Researcher: What surface of the target does this nanobody cover?

Modeller: It covers two helical stretches and the adjoining loops of YhbY, a ribosome assembly RNA-binding protein from a Bacillota bacterium. Nonpolar side chains lie among acidic ones there. Read every effect on binding as a prediction from computed structures, since neither is measured.

Researcher: The target sequence is: MLSSKARSYLRMMGNELEPVVYIGREGVSEAIISQADGVLETRELVKVRLLPDKGLTARAIAEILAGATGADIVQVVGNNFLLFRASVKKPRIELPAD

The starting nanobody is: DVQLVESGGGLVQAGGSLGLSCAASGTISDRDILGWYRQAPGKQREMVATSLSEDTTFYADSAKGRFTISRDNAKNTVYLQMNSLKPEDTAVYYCNYIKPRTRSPPRDYWGQGTQVTVSS

The predicted pose of the binder on its target:
Amino acid sequence: MLSSKARSYLRMMGNELEPVVYIGREGVSEAIISQADGVLETRELVKVRLLPDKGLTARAIAEILAGATGADIVQVVGNNFLLFRASVKKPRIELPAD
Amino acid sequence: DVQLVESGGGLVQAGGSLGLSCAASGTISDRDILGWYRQAPGKQREMVATSLSEDTTFYADSAKGRFTISRDNAKNTVYLQMNSLKPEDTAVYYCNYIKPRTRSPPRDYWGQGTQVTVSS
């Protein structure tokens, strides 16, 4: 679980990111889970965008995808959310000490 | 591996109720993500309800207030109680089971589906 300090640091980094995972009407599909799992390992901090006209909230989708991938939710704003999971192979993002 | 067996589908008149169940062949843990999806003819499959844990559930707007997902981890079963059914609820209903990532990648399992038909 991320500390408040770590979460704030990651939010600041995430402000400049472009979405790399897009979620459509199907919601959290096998393909989406697999894509998100892979990009979390390579990028650690990942912005996800929900396409318009969905019946589920961005928060609901974020909770499901974060649960499936073992990521932390850094932020949910509008139809975007930010996930973080430290890479096992090549950690890149150094979180501030508590 | 997990196999999923749905039951409880059938024909029901509008305004009626139907309870679906989905038995998993393996143990369901508190971290496992259980859900119900549906697919009507000519439409994409859509999420209906998801249980993240015994206490955390999410519903599509079309299901809120009428459908209730629940889970019984001791019985390795997820349920969908559907009340106040409408013809628009006619679809094949699929249960979905996600084993979250641990050291291994996440795994996603689907049942074969059960037909729900709501007549006017």

How do they meet?

Modeller: Numbering runs sequentially along each chain, not by an antibody scheme. The binder's CDR2 lies against target A60, E63 and I64, and its CDR1 touches target G67 and A68. CDR3 reaches from target A68 across to E30, I33 and D37, while the framework meets nearby loops.

Researcher: Suppose P100Q and R101N were present in CDR3. Would this be a poorer binder?

Modeller: Yes, a far poorer one is predicted. Binder P100 originally rests on target A68. Binder R101 forms a salt bridge with target D37 and a backbone hydrogen bond with A68, and touches T69 and R85. Asparagine lacks arginine's charge and reach, but the mutant has no reliable placement, and neither change can be blamed alone.

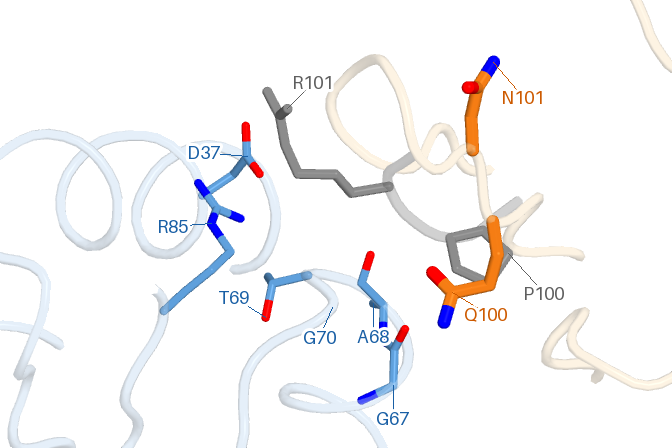
P100Q and R101N are overlaid on the earlier pose, with old side chains gray, new ones orange, and target residues including D37, A68 and R85 blue. The close-ups each come from a single predicted structure, whose polar contacts are dashed; the discussion ignores those that don't recur across predictions.

Researcher: Rate T50L with F58I, both in CDR2, as a modification to binding.

Modeller: Very harmful, the predictions say. Binder T50 touches target I64, and binder F58 lies over target A60, E63 and I64. Both changes reshape the face meeting that helix, and no dependable complex emerges to show which matters.

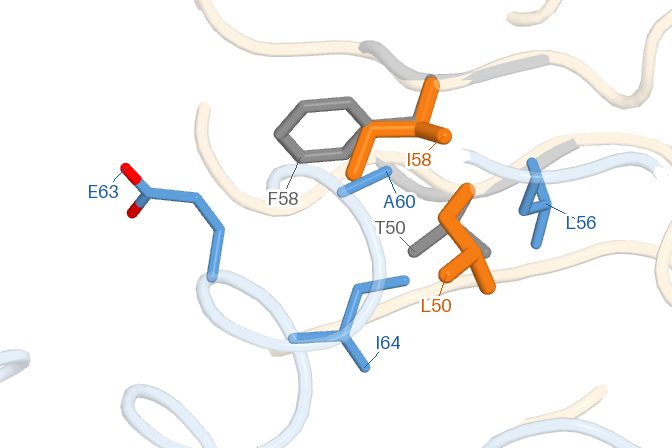
T50L and F58I are overlaid on the earlier pose beside target L56, A60, E63 and I64.

Researcher: Is binding diminished in the mutant with L52P and R101F?

Modeller: Yes, predicted binding is greatly diminished, with no clear docking position. Binder L52 in CDR2 normally sits against target E63 and I64. Proline could distort that loop, while phenylalanine at binder 101 cannot form the salt bridge to target D37. Either change could be responsible.

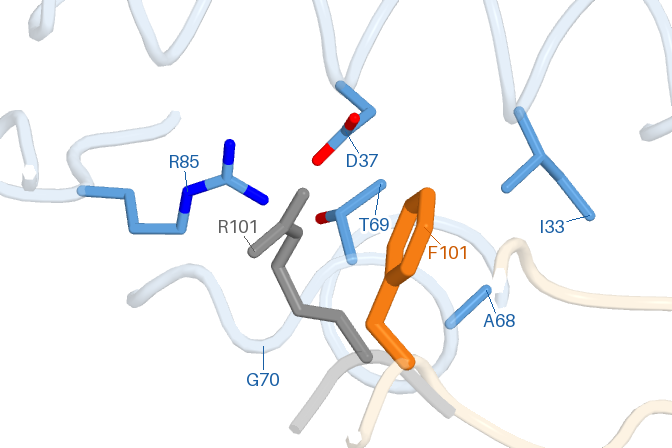
R101F is shown with target I33, D37, A68, T69 and R85.

Researcher: How would F58L with D108N change the binder's engagement with the target?

Modeller: It sharply weakens modelled engagement. Binder D108 in CDR3 sits against the like-charged target E30, so removing its charge looks harmless, and leucine keeps binder 58 nonpolar beside target A60 and I64. The mutant's placement is uncertain, and the old contacts don't explain the loss.

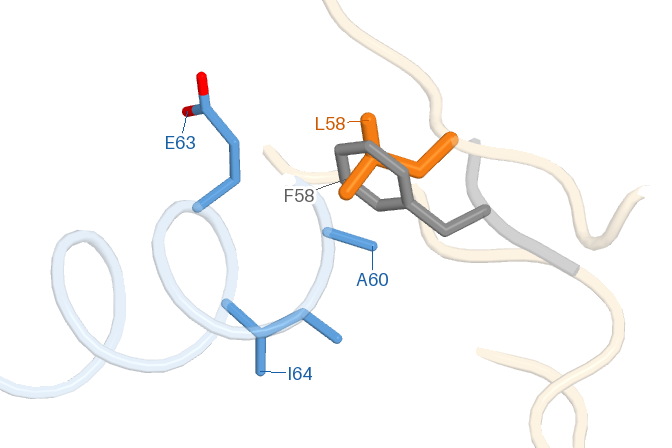
F58L is shown with target A60, E63 and I64.

Researcher: With F58I alone, does the binder become less sticky toward the target?

Modeller: No, it is predicted to become stickier, and this is now the best design so far. Isoleucine keeps contact with target A60 and E63 but gives up the ring's contact with I64. Its compact, branched shape may suit the helix better. This also points to T50L as the damaging change in the earlier pair, perhaps through crowding.

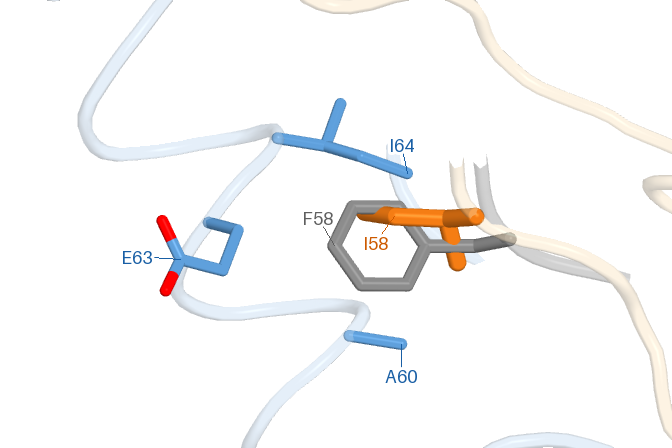
F58I appears beside target A60, E63 and I64.

Researcher: If we then swap in I58T, does the binder hold on any differently?

Modeller: Yes, it is expected to lose much of its hold, and no trustworthy arrangement remains. Threonine branches like isoleucine but is smaller and polar, so the contact with target A60 and E63 probably needs nonpolar bulk as well as shape.

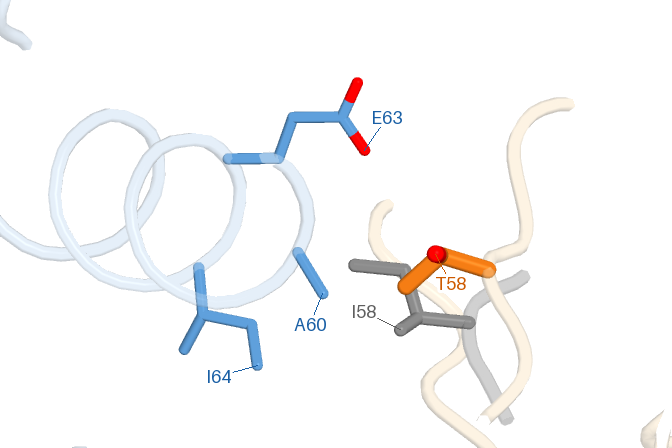
I58T appears beside target A60, E63 and I64.

Researcher: Suppose P100T and P105Y were added to the F58I design. Would it be a poorer binder?

Modeller: Yes, much poorer in the predictions, which cannot place it securely. In CDR3, binder P100 rests on target A68, while binder P105 only grazes target D37. Replacing both prolines may loosen the loop, though their effects can't be separated here.

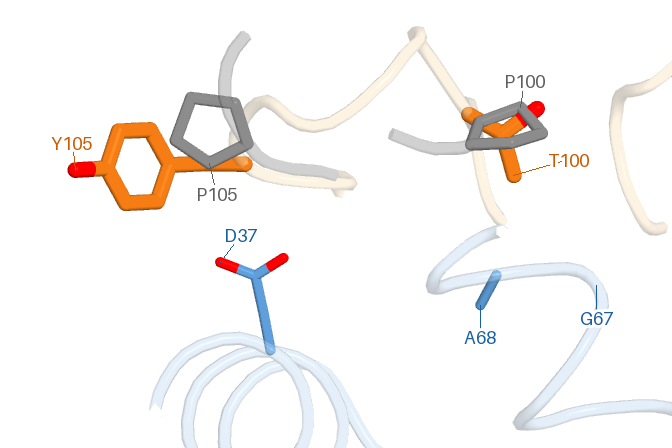
P100T and P105Y are shown with target D37, G67 and A68.

Researcher: Rate P100L on its own.

Modeller: Most likely very harmful to binding, as modelled. Leucine is nonpolar and might seem able to take over proline's contact with target A68, yet no convincing complex forms. I infer that proline's small size or backbone restraint matters more than greasiness.

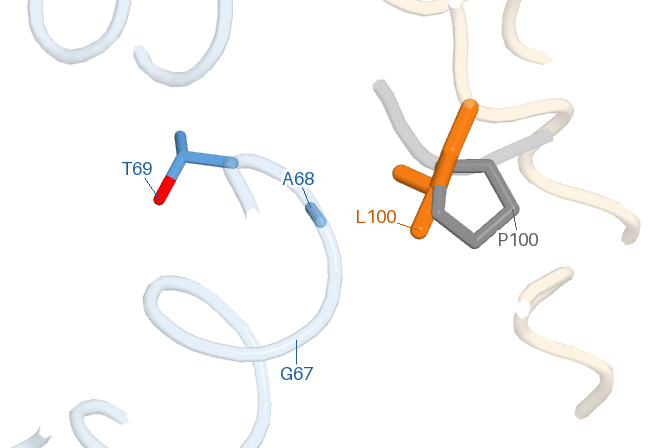
P100L is shown with target G67, A68 and T69.

Researcher: Is binding diminished in the I98T mutant?

Modeller: Yes, computed binding falls steeply. In the best design so far, binder I98 in CDR3 touches target I33 and A68, spanning the two helices. The mutant's contacts are unresolved, but a shorter side chain with a hydroxyl probably suits that nonpolar patch poorly.

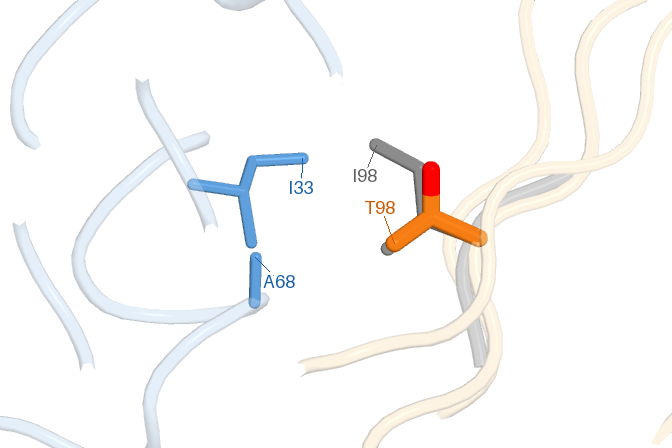
I98T is overlaid on the earlier pose beside target I33 and A68.

Researcher: How would P100K change engagement?

Modeller: It greatly weakens predicted engagement, leaving the binder without a definite position. Although the wider site is acidic, binder P100 faces target A68, which offers lysine no charge to pair with. Losing the proline ring may again be the cost.

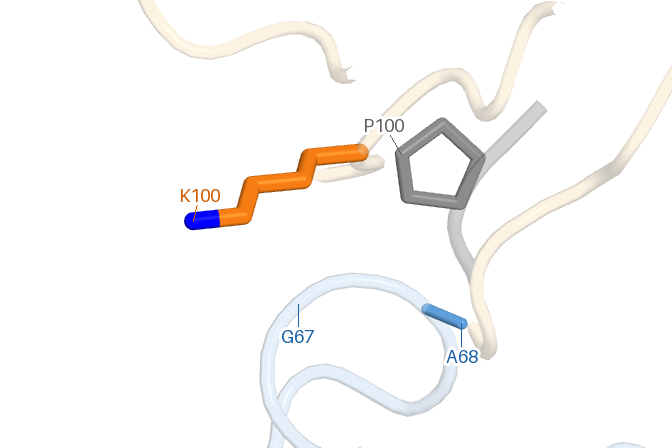
P100K appears beside target G67 and A68.

Researcher: With P106A, does the binder become less sticky?

Modeller: Yes, far less sticky by prediction. Binder P106 in CDR3 lies against target I33 and D37. Alanine offers less surface and a freer backbone, and without a reliable mutant complex, either explanation is plausible.

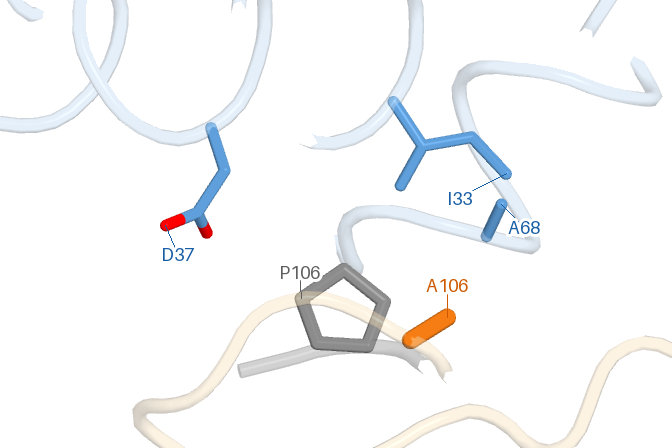
P106A is shown with target I33, D37 and A68.

Researcher: If we swap in P100M, does the binder hold on any differently?

Modeller: Yes, its modelled hold is much weaker and its placement doubtful. Even flexible, nonpolar methionine fails to replace proline against target A68. Together with leucine and lysine, that suggests the ring helps shape CDR3, or that long side chains don't fit.

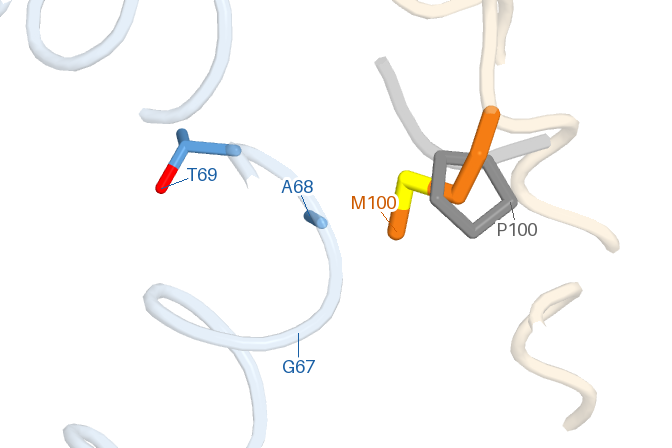
P100M is overlaid on the earlier pose beside target G67, A68 and T69.

Researcher: Suppose L52F were present. Would this be a poorer binder?

Modeller: Yes, it is expected to be far poorer. Binder L52 fits against target E63 and I64, whereas the mutant finds no settled fit. Both side chains are nonpolar, so the wider, rigid ring may simply be too bulky against this helix.

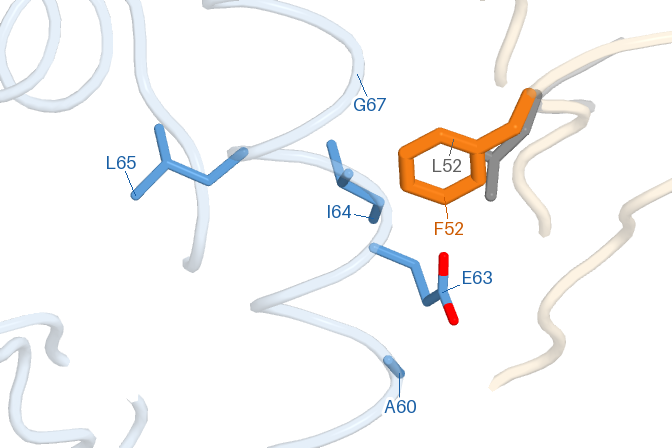
L52F is overlaid on the earlier pose near target A60, E63, I64 and G67.

Researcher: Rate T56R together with P106F.

Modeller: Beneficial to predicted binding, and both join F58I in the best design so far. Binder T56 in CDR2 makes no lasting contact, whereas arginine forms a salt bridge with target E63. At binder 106, phenylalanine keeps target I33 and trades D37 for E30 and S34, spreading along the helix. Elsewhere, binder R101 gains contact with target R85, and binder I98 loses target I33. Charge pairing and broader packing could each help, but neither change is isolated.

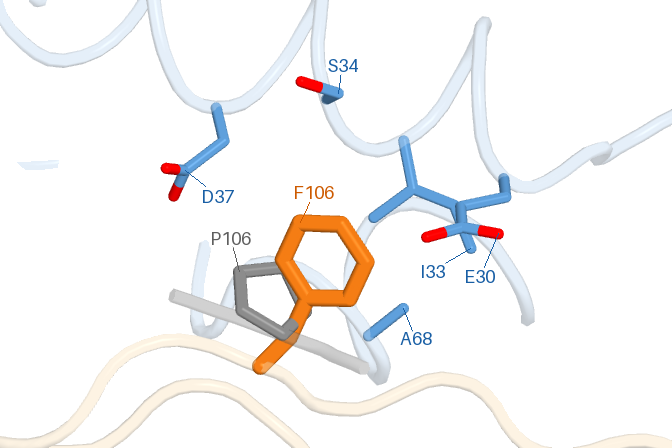
P106F is shown with target E30, I33, S34 and D37.

Researcher: Is binding diminished when I98V and R101N are added to that design?

Modeller: Yes, severely, according to the predictions, and the binder's position becomes unclear. Valine shortens the side chain touching target A68, and asparagine cannot keep the salt bridge to target D37. Every mutant lacking binder R101 fares badly, but each carries another change, so its importance remains an inference.

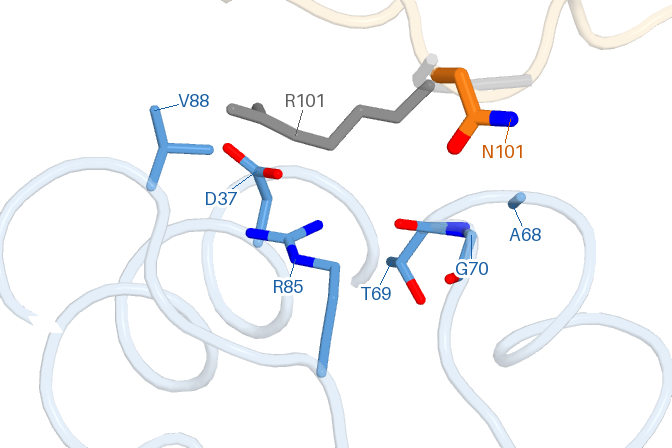
R101N is shown with target D37, A68, T69 and R85.

Researcher: How would D108F change engagement?

Modeller: It strengthens computed engagement and is carried into the best design so far. Aspartate puts a negative charge against target E30. Phenylalanine removes that repulsion and lies across target S29, E30 and I33, although binder I58 loses contact with target E63. The ring's added surface probably helps. The earlier D108N came with F58L, so it can't tell us what removing the charge does alone.

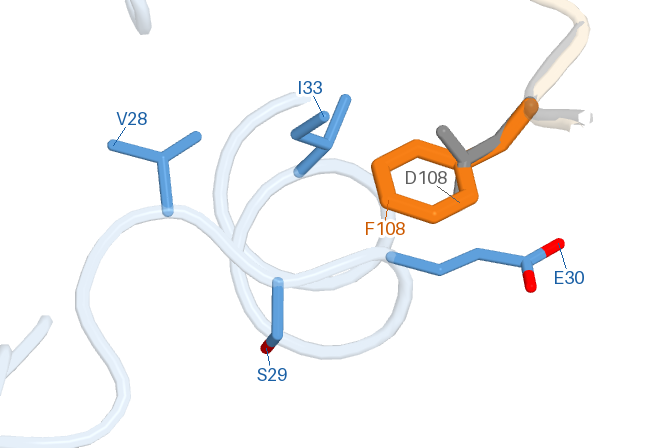
D108F appears beside target V28, S29, E30 and I33.

Researcher: With L52I, does the binder become less sticky?

Modeller: No, it is predicted to be about equally sticky. Isoleucine touches target E63 and I64 just as leucine does, suggesting that different branching is tolerated at the same size. The best design so far keeps L52.

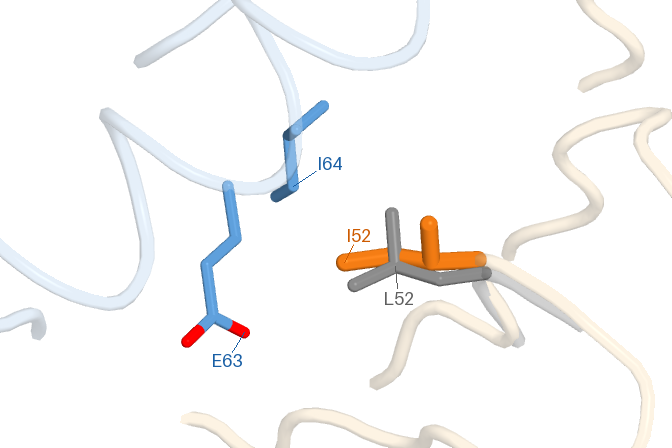
L52I is shown with target E63 and I64.

Researcher: If we swap in F106V, does the binder hold on any differently?

Modeller: Yes, its predicted hold weakens, so F106 stays. Valine reaches only target I33, giving up E30 and S34. Other CDR3 contacts go too: binder I98 with target A68, binder R101 with target R85, and binder F108 with target S29. The larger ring may both cover the helix and help seat the loop.

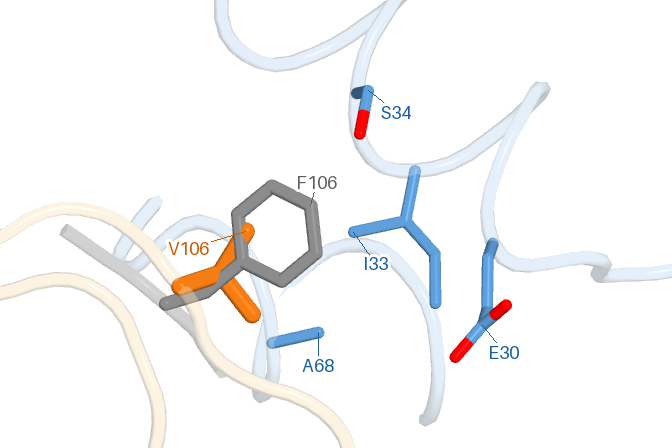
F106V is shown with target E30, I33, S34 and A68.

Researcher: Suppose F108K were present. Would this be a poorer binder?

Modeller: Yes, far poorer as modelled. Lysine hydrogen bonds to the backbone of target V28 but loses the ring's contacts with S29, E30 and I33, and forms no salt bridge with E30. Binder I58 regains target E63, evidently without compensating. Covering this patch seems to matter more than offering an opposite charge.

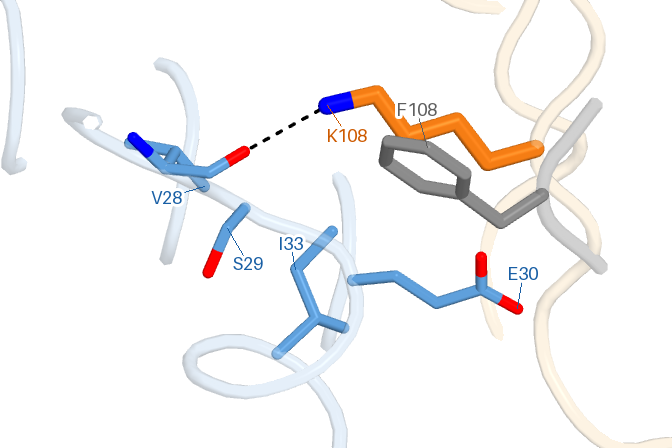
F108K appears beside target V28, S29, E30 and I33.

Researcher: Which design is best overall?

Modeller: The one carrying T56R, F58I, P106F and D108F. It is predicted to bind far better than the starting nanobody, with a confidently modelled interface.

Its sequence is: DVQLVESGGGLVQAGGSLGLSCAASGTISDRDILGWYRQAPGKQREMVATSLSEDRTIYADSAKGRFTISRDNAKNTVYLQMNSLKPEDTAVYYCNYIKPRTRSPFRFYWGQGTQVTVSS

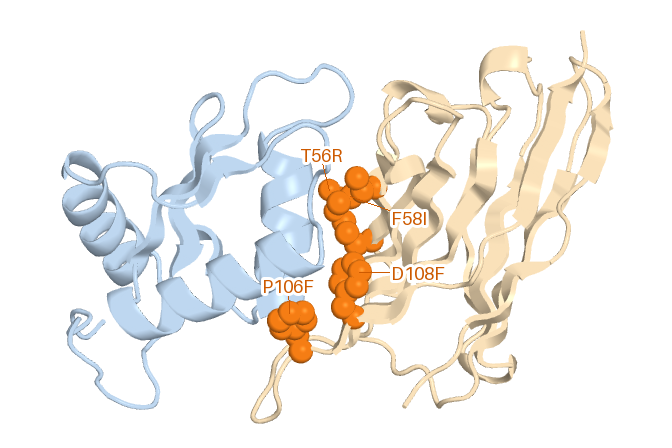
The final complex shows the target in pale blue and the binder in pale orange, with T56R, F58I, P106F and D108F as orange spheres.

Researcher: What does this target want from a binder?

Modeller: The predictions favor nonpolar cover over both helices, with arginines reaching nearby acids. In CDR3, that means aromatic rings at binder 106 and 108 around target E30 and I33, and isoleucine at binder 98 against target A68. They also favor keeping binder R101, which pairs with target D37 and bonds to the A68 backbone, and binder P100, perhaps for loop shape.

In CDR2, they favor moderate size: threonine at binder 50 against target I64, leucine or isoleucine at binder 52, and isoleucine at binder 58, which touches target A60 and I64 in the final complex. Binder R56 adds a salt bridge to target E63. Around these, binder I33 meets target G67 and A68, binder M47 meets target L56, and binder D61 makes a backbone hydrogen bond with target G55, though no mutant tests those positions.

The predictions disfavor extra bulk at binder 50 or 52, threonine at 58 or 98, replacing the proline at 100, and alanine or valine at 106. At binder 108 they prefer the aromatic ring to either aspartate or lysine, so a nearby acid on the target is not reason enough to add a positive charge.